Side-chain swaps in a nanobody directed at FliW

The target was the flagellar assembly factor FliW from Clostridium: MKVTFKKGLPGLDEYKDYEIQEIEGGEEFKLLQCNEKKELGLVIISPFQVEKEYEIKITDEIIKNLSITSPEDVLVYSTVTLNSDPKKITANLRAPILINVHTGLAEQLITENEKYKIKHPIFKG

The starting binder was a nanobody of 115 residues: QLQLVESGGGLVQAGGSMRLSCAASRNTFLLSAGWHRQAPGKQRELVAKINMNHTYYADSVKGRFTISRDNTKNTVYLQMNSLKVEDTAVYYCAALDVDYLQYYWGQGTQVTVSS

All complexes described here were modelled, and the binding outcomes were predicted from them rather than measured. Residues are numbered sequentially along each chain, not by an antibody scheme.

The site consisted mostly of FliW loops. An acidic, glycine-containing stretch ran from Glu24 to Glu28, alongside a nonpolar surface that included Ile23, Phe29, Leu82, Pro86, Ile89, Ile122 and Phe123. All three binding loops of the nanobody, CDR1 to CDR3, touched the site. Each variant was made from, and compared with, the best design so far, called the baseline.

The first variant was S32K+V98D. Binder Ser32 in CDR1 had hydrogen-bonded to the backbone of target Gly25, and Val98 in CDR3 had rested on target Leu82, Asn83 and Ser84. Predicted binding was greatly reduced, and no reliable pose emerged. Charged groups may have fitted these close contacts poorly, but neither swap could be blamed alone.

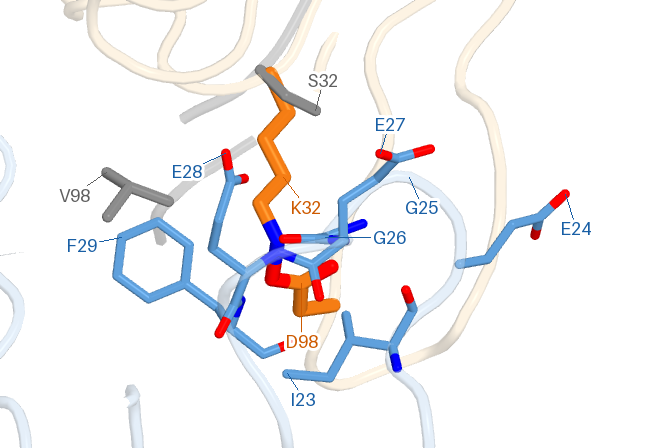
S32K+V98D overlaid on the baseline pose near target Ile23 to Phe29, with old side chains gray, new ones orange and target residues blue. These views use one predicted model apiece and draw its polar contacts as dashes; the text goes by what most predictions agree on, which may be fewer bonds.

S32R+Y103F changed the same serine along with CDR3 Tyr103, which had lain against target Glu24 and Gly25. This variant was expected to be a much weaker binder. Arg32 kept the bond to Gly25 and added packing and a salt bridge to target Glu27, while Phe103 kept both of the tyrosine's partners. The contacts did not explain the loss.

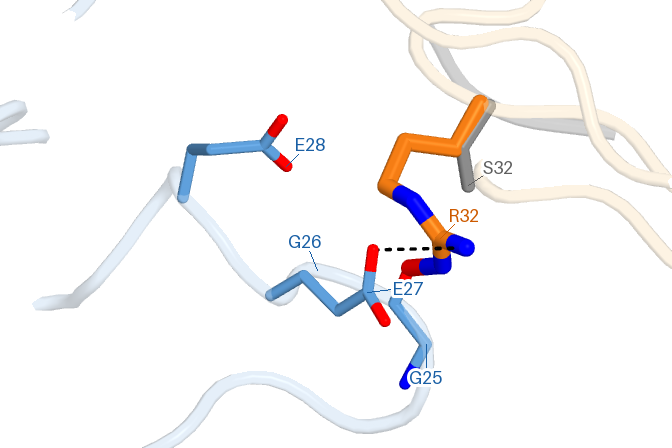
S32R beside target Gly25, Gly26, Glu27 and Glu28.

N53I replaced a CDR2 asparagine that had made no lasting contact with FliW. The swap was predicted to be advantageous and entered the baseline. Ile53 reached target Gln49 and Ile122, and a few contacts shifted elsewhere. A nonpolar side chain here probably extended the hydrophobic part of the interface.

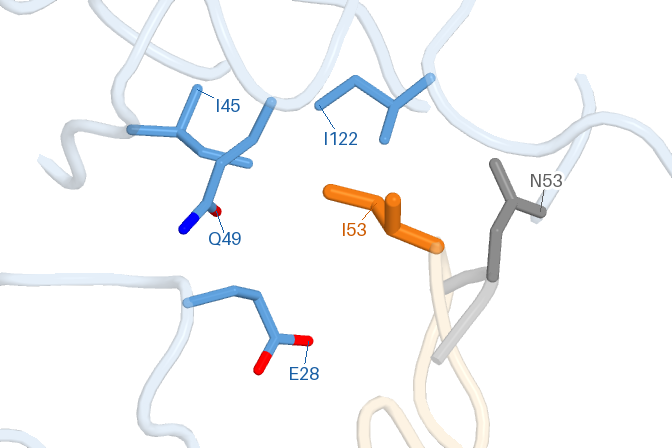
N53I among target Glu28, Ile45, Gln49 and Ile122.

In L31N+N51I, the CDR1 leucine had touched target Phe29 and Leu82, and the CDR2 asparagine had hydrogen-bonded to target Glu28. The pair was predicted to be severely damaging, and the binder could not be placed with confidence. A polar amide facing hydrophobic residues, a branched hydrocarbon facing a glutamate, or both could have been responsible.

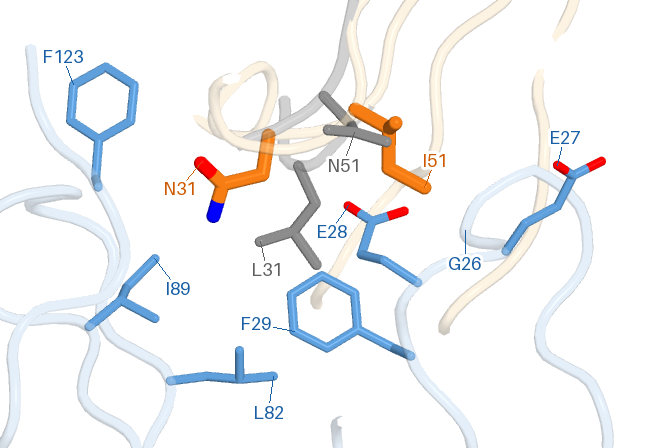
L31N+N51I overlaid on the baseline pose near target Glu28, Phe29 and Leu82.

Y103K put lysine in place of the binder ring that covered target Glu24 and Gly25. Predicted binding was reduced. Lys103 touched both residues but formed no salt bridge with the glutamate, suggesting that a broad ring served this spot better than a flexible, positively charged chain.

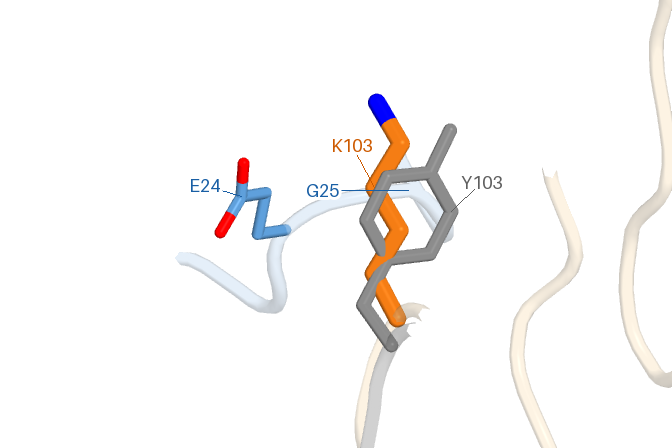
Y103K against target Glu24 and Gly25.

M52L+I53A altered two CDR2 neighbours. Met52 had contacted target Ile89, Ile122 and Phe123, and Ile53 had contacted target Gln49 and Ile122. The result was expected to be a weaker binder. Leu52 met target Phe29 and Ile122 but left Ile89 and Phe123, and Ala53 held no persistent contact. Reduced nonpolar packing at either position was a likely cause.

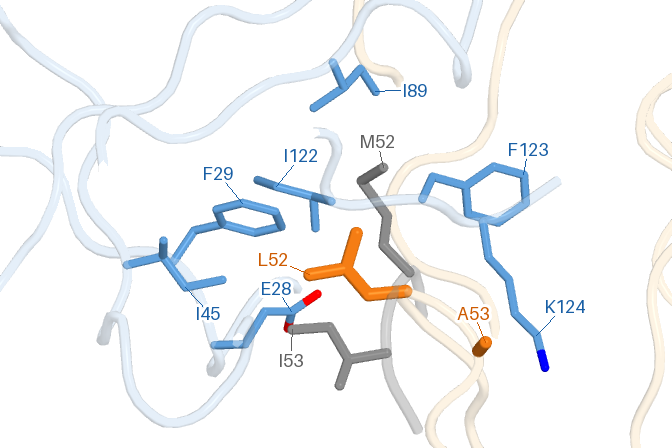
M52L+I53A near target Phe29, Ile89, Ile122 and Phe123.

M52F+V98G exchanged that methionine together with binder Val98, which had leaned on target Leu82. Predicted binding fell sharply. Phe52 engaged target Phe29, Pro86, Ile89 and Phe123 and made a backbone hydrogen bond with Lys124, but Gly98 only grazed Leu82, and binder Phe29, Asn51 and Ile53 each lost packing. Glycine may have loosened CDR3, or the ring may have displaced its neighbours.

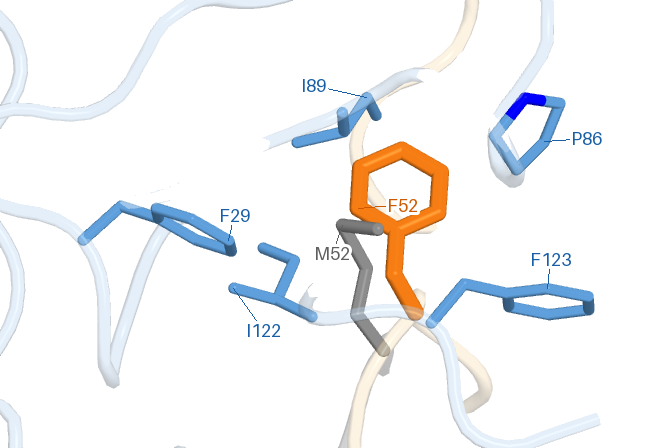
M52F among target Phe29, Pro86, Ile89, Ile122 and Phe123.

K49R replaced a CDR2 lysine that had formed a salt bridge with target Glu27 and a hydrogen bond to the Gly25 backbone. The swap was predicted to be tolerated, with no clear gain, and was not carried forward. Arg49 kept the salt bridge without the hydrogen bond, so the two cations appeared roughly interchangeable.

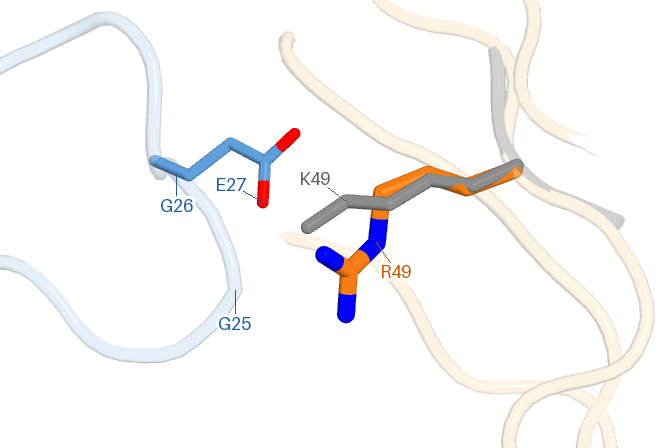
K49R beside target Gly25, Gly26 and Glu27.

K49L+N51S changed the same lysine and binder Asn51, the hydrogen-bond partner of target Glu28. Predicted binding was improved, and both swaps joined the baseline. Leu49 and Ser51 each lay against target Glu27, the serine preserved the bond to Glu28, and binder Ile53 gained packing on Glu28. The salt bridge was evidently dispensable in this combination. A smaller residue at 51 may have let CDR2 settle closer, although the two swaps were not separated.

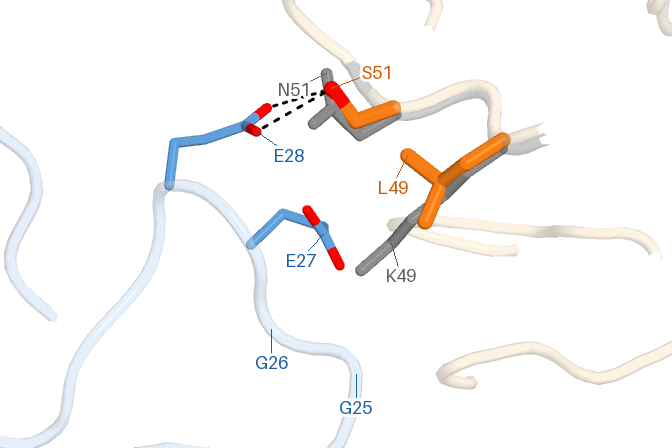
K49L+N51S along target Gly25 to Glu28.

F29M replaced the binder's own Phe29, in CDR1, which had sat on target Pro86 and Ile89. The variant was expected to be a far weaker binder. Met29 touched target Ser84 and Pro86 but missed Ile89. Binder Leu31 also lost target Phe29, and binder Met52 lost target Ile122. The rigid ring probably both covered this patch and helped position the neighbouring side chains.

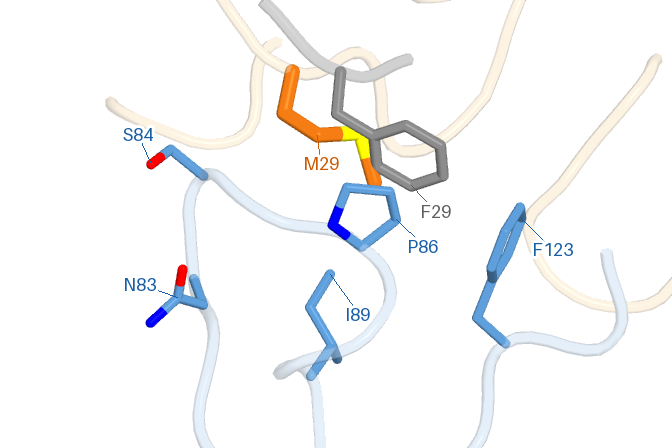
Binder swap F29M near target Ser84, Pro86, Ile89 and Phe123.

In M52I, the binder methionine had fitted among target Phe29, Ile89, Ile122 and Phe123, with its backbone hydrogen-bonded to Glu28. The swap was predicted to be damaging. Ile52 kept the nonpolar partners but not the hydrogen bond, and binder Ser51 lost contact with target Glu27. Branching next to the main chain may have disturbed the fit of the loop.

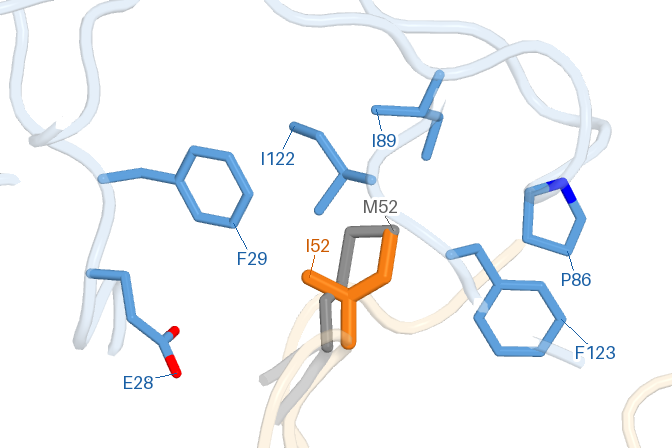
M52I with target Glu28, Phe29, Ile89, Ile122 and Phe123.

F29T+L49Q placed polar residues where binder Phe29 had met target Pro86 and Ile89 and where Leu49 had met target Glu27. Predicted binding was greatly reduced. Thr29 hydrogen-bonded to the target Ser84 backbone and kept Pro86 but not Ile89, while Gln49 stayed against Glu27. Binder Met52 again lost target Ile122. The resemblance to F29M pointed to the missing ring, without excluding a cost from the glutamine.

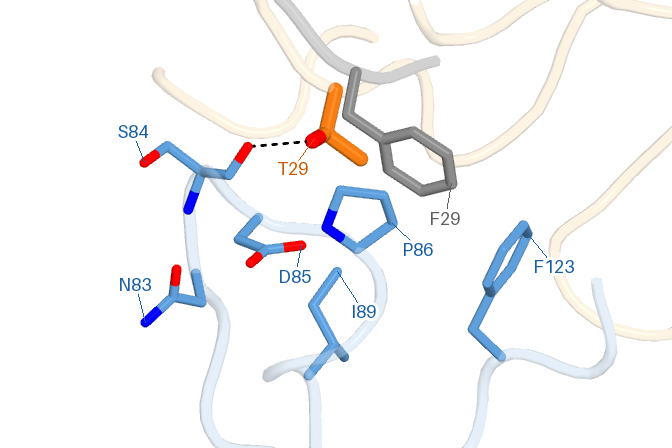
Binder swap F29T near target Ser84, Pro86, Ile89 and Phe123.

M52Y+L96Y introduced tyrosines for binder Met52, in its nonpolar cluster, and for CDR3 Leu96, which had touched target Ile23 and Gly25. The combination was predicted to be highly damaging and gave no dependable pose. Crowding by one or both rings was plausible, but there were no contacts from which to judge.

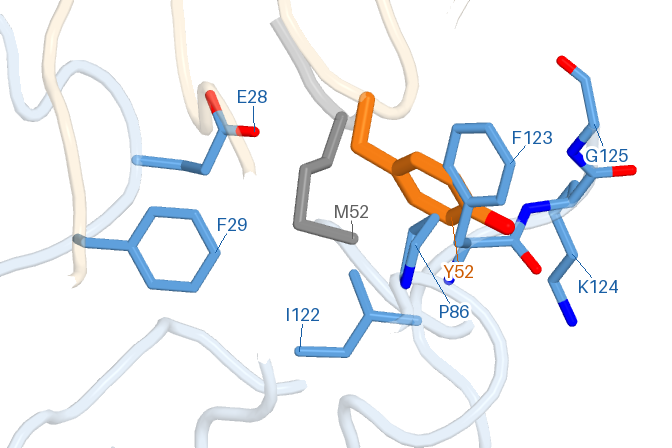
M52Y overlaid on the baseline pose near target Glu28, Phe29, Pro86, Ile122 and Phe123.

Y103N put a short amide in place of the binder tyrosine lying over target Glu24 and Gly25. A much weaker binder was expected from this swap. Asn103 reached only Glu24. Since lysine had touched both residues and cost less, spanning the surface as far as Gly25 seemed to matter.

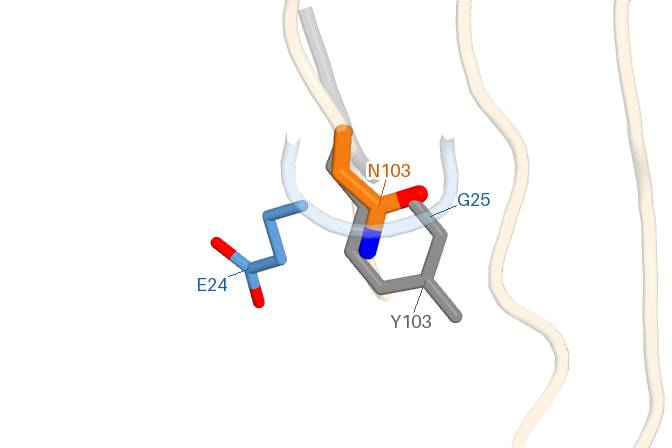
Y103N against target Glu24 and Gly25.

F29Y+L96Y added a hydroxyl to the binder ring on target Pro86 and Ile89, and enlarged the leucine on target Ile23 and Gly25. Predicted binding dropped steeply, and the pose was left uncertain. Both variants containing L96Y had behaved this way, which suggested limited room at 96, although that swap was never made alone.

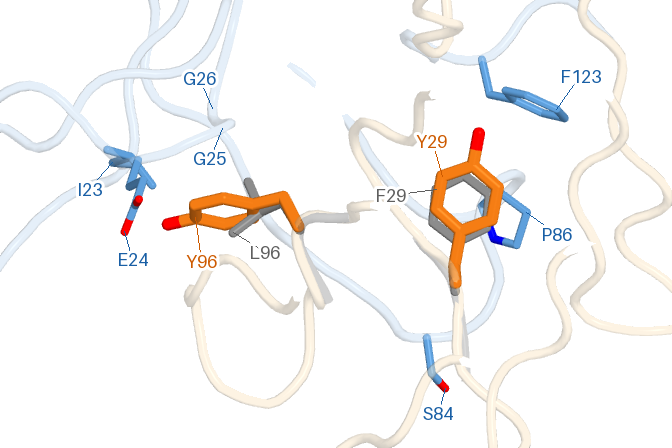
F29Y+L96Y overlaid on the baseline pose near target Ile23, Gly25, Ser84, Pro86 and Phe123.

In S51G+Y100T, binder Ser51 had touched target Glu27 and hydrogen-bonded to Glu28, whereas Tyr100 in CDR3 had no stable partner on FliW. The pair was predicted to be advantageous and became the baseline. Gly51 only brushed Glu28, and Thr100 likewise found no stable partner. The backbone of binder His54 gained a hydrogen bond to Glu28, while Leu49 lost its packing on Glu27 and Leu96 its packing on target Gly25. Glycine may have let the CDR2 main chain approach Glu28, though an indirect effect of Thr100 was also possible.

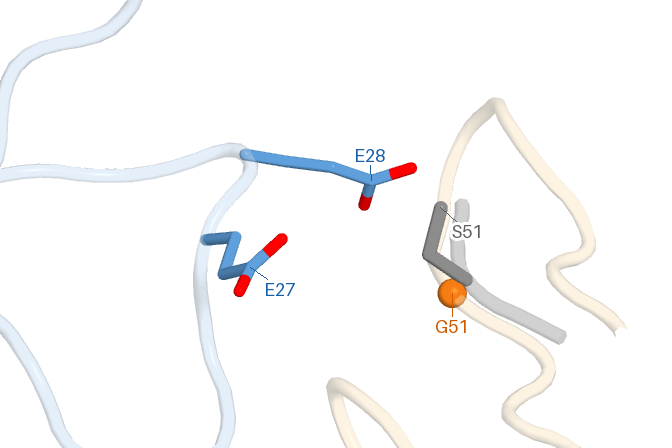
S51G beside target Glu27 and Glu28.

L101Y replaced a CDR3 leucine that had rested against target Leu82. The swap was predicted to be strongly damaging. Tyr101 kept Leu82 and also reached target Ile23 and Val43, while binder Phe29 lost target Ser84. These contacts offered little explanation, though the larger ring may have shifted the binder's seating.

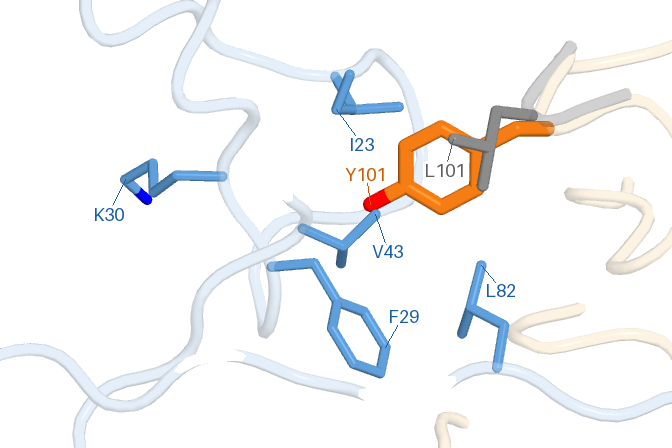
L101Y among target Ile23, Phe29, Val43 and Leu82.

M52Y was then made alone, at the binder methionine that contacted target Glu28, Phe29, Ile89, Ile122 and Phe123. Predicted binding was essentially unchanged, and the baseline kept methionine. Tyr52 retained all those partners and added packing on target Pro86 and a hydrogen bond to its backbone. The cluster apparently had room for a ring. This cast further suspicion on L96Y in the earlier pair, although the baseline had since changed.

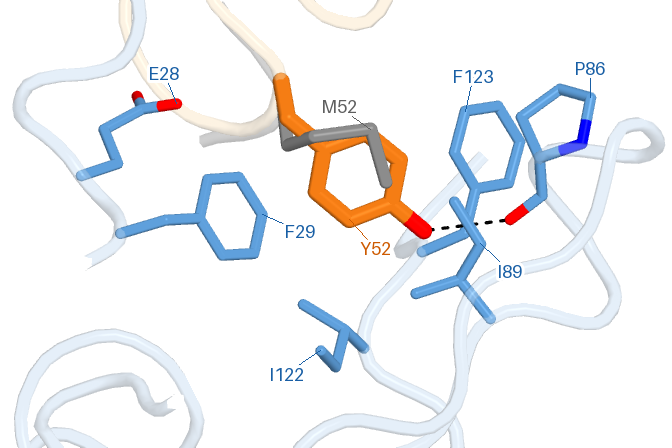
M52Y with target Glu28, Phe29, Pro86, Ile89, Ile122 and Phe123.

The best design overall carried K49L+N51G+N53I+Y100T relative to the start and was expected to be a much stronger binder. Its sequence was: QLQLVESGGGLVQAGGSMRLSCAASRNTFLLSAGWHRQAPGKQRELVALIGMIHTYYADSVKGRFTISRDNTKNTVYLQMNSLKVEDTAVYYCAALDVDTLQYYWGQGTQVTVSS

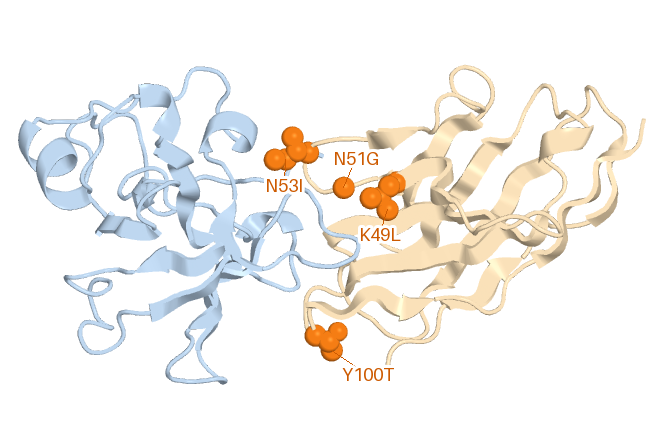
The final complex, with FliW pale blue, the nanobody pale orange and the side chains that differ from the start as orange spheres.

The predictions favored a binder that covered the nonpolar surface of FliW with well-fitted hydrophobic side chains. In CDR1 these were Phe29, on target Ser84, Pro86, Ile89 and Phe123, and Leu31, on target Phe29 and Leu82. In CDR2 they were methionine or tyrosine at 52, in the cluster around target Ile89 and Phe123, and Ile53, on target Gln49, Val50 and Ile122. CDR3 supplied Leu96 for target Ile23, and Val98 and Leu101 for target Leu82.

Along the acidic loop, the predictions favored close fit and hydrogen bonds over positive charge. Binder Ser32 bonded to the target Gly25 backbone, and Tyr103 covered Glu24 and Gly25. With leucine at 49 and glycine at 51, the backbone of binder residues 52 to 54 bonded to target Glu28, and His54 also bonded to target Gln49. Single swaps argued against methionine at binder position 29, isoleucine at 52, tyrosine at 101, and lysine or asparagine at 103. Paired swaps argued, less certainly, against long cations at 32, tyrosine at 96, and glycine or aspartate at 98. Additional contacts alone did not ensure better predicted binding.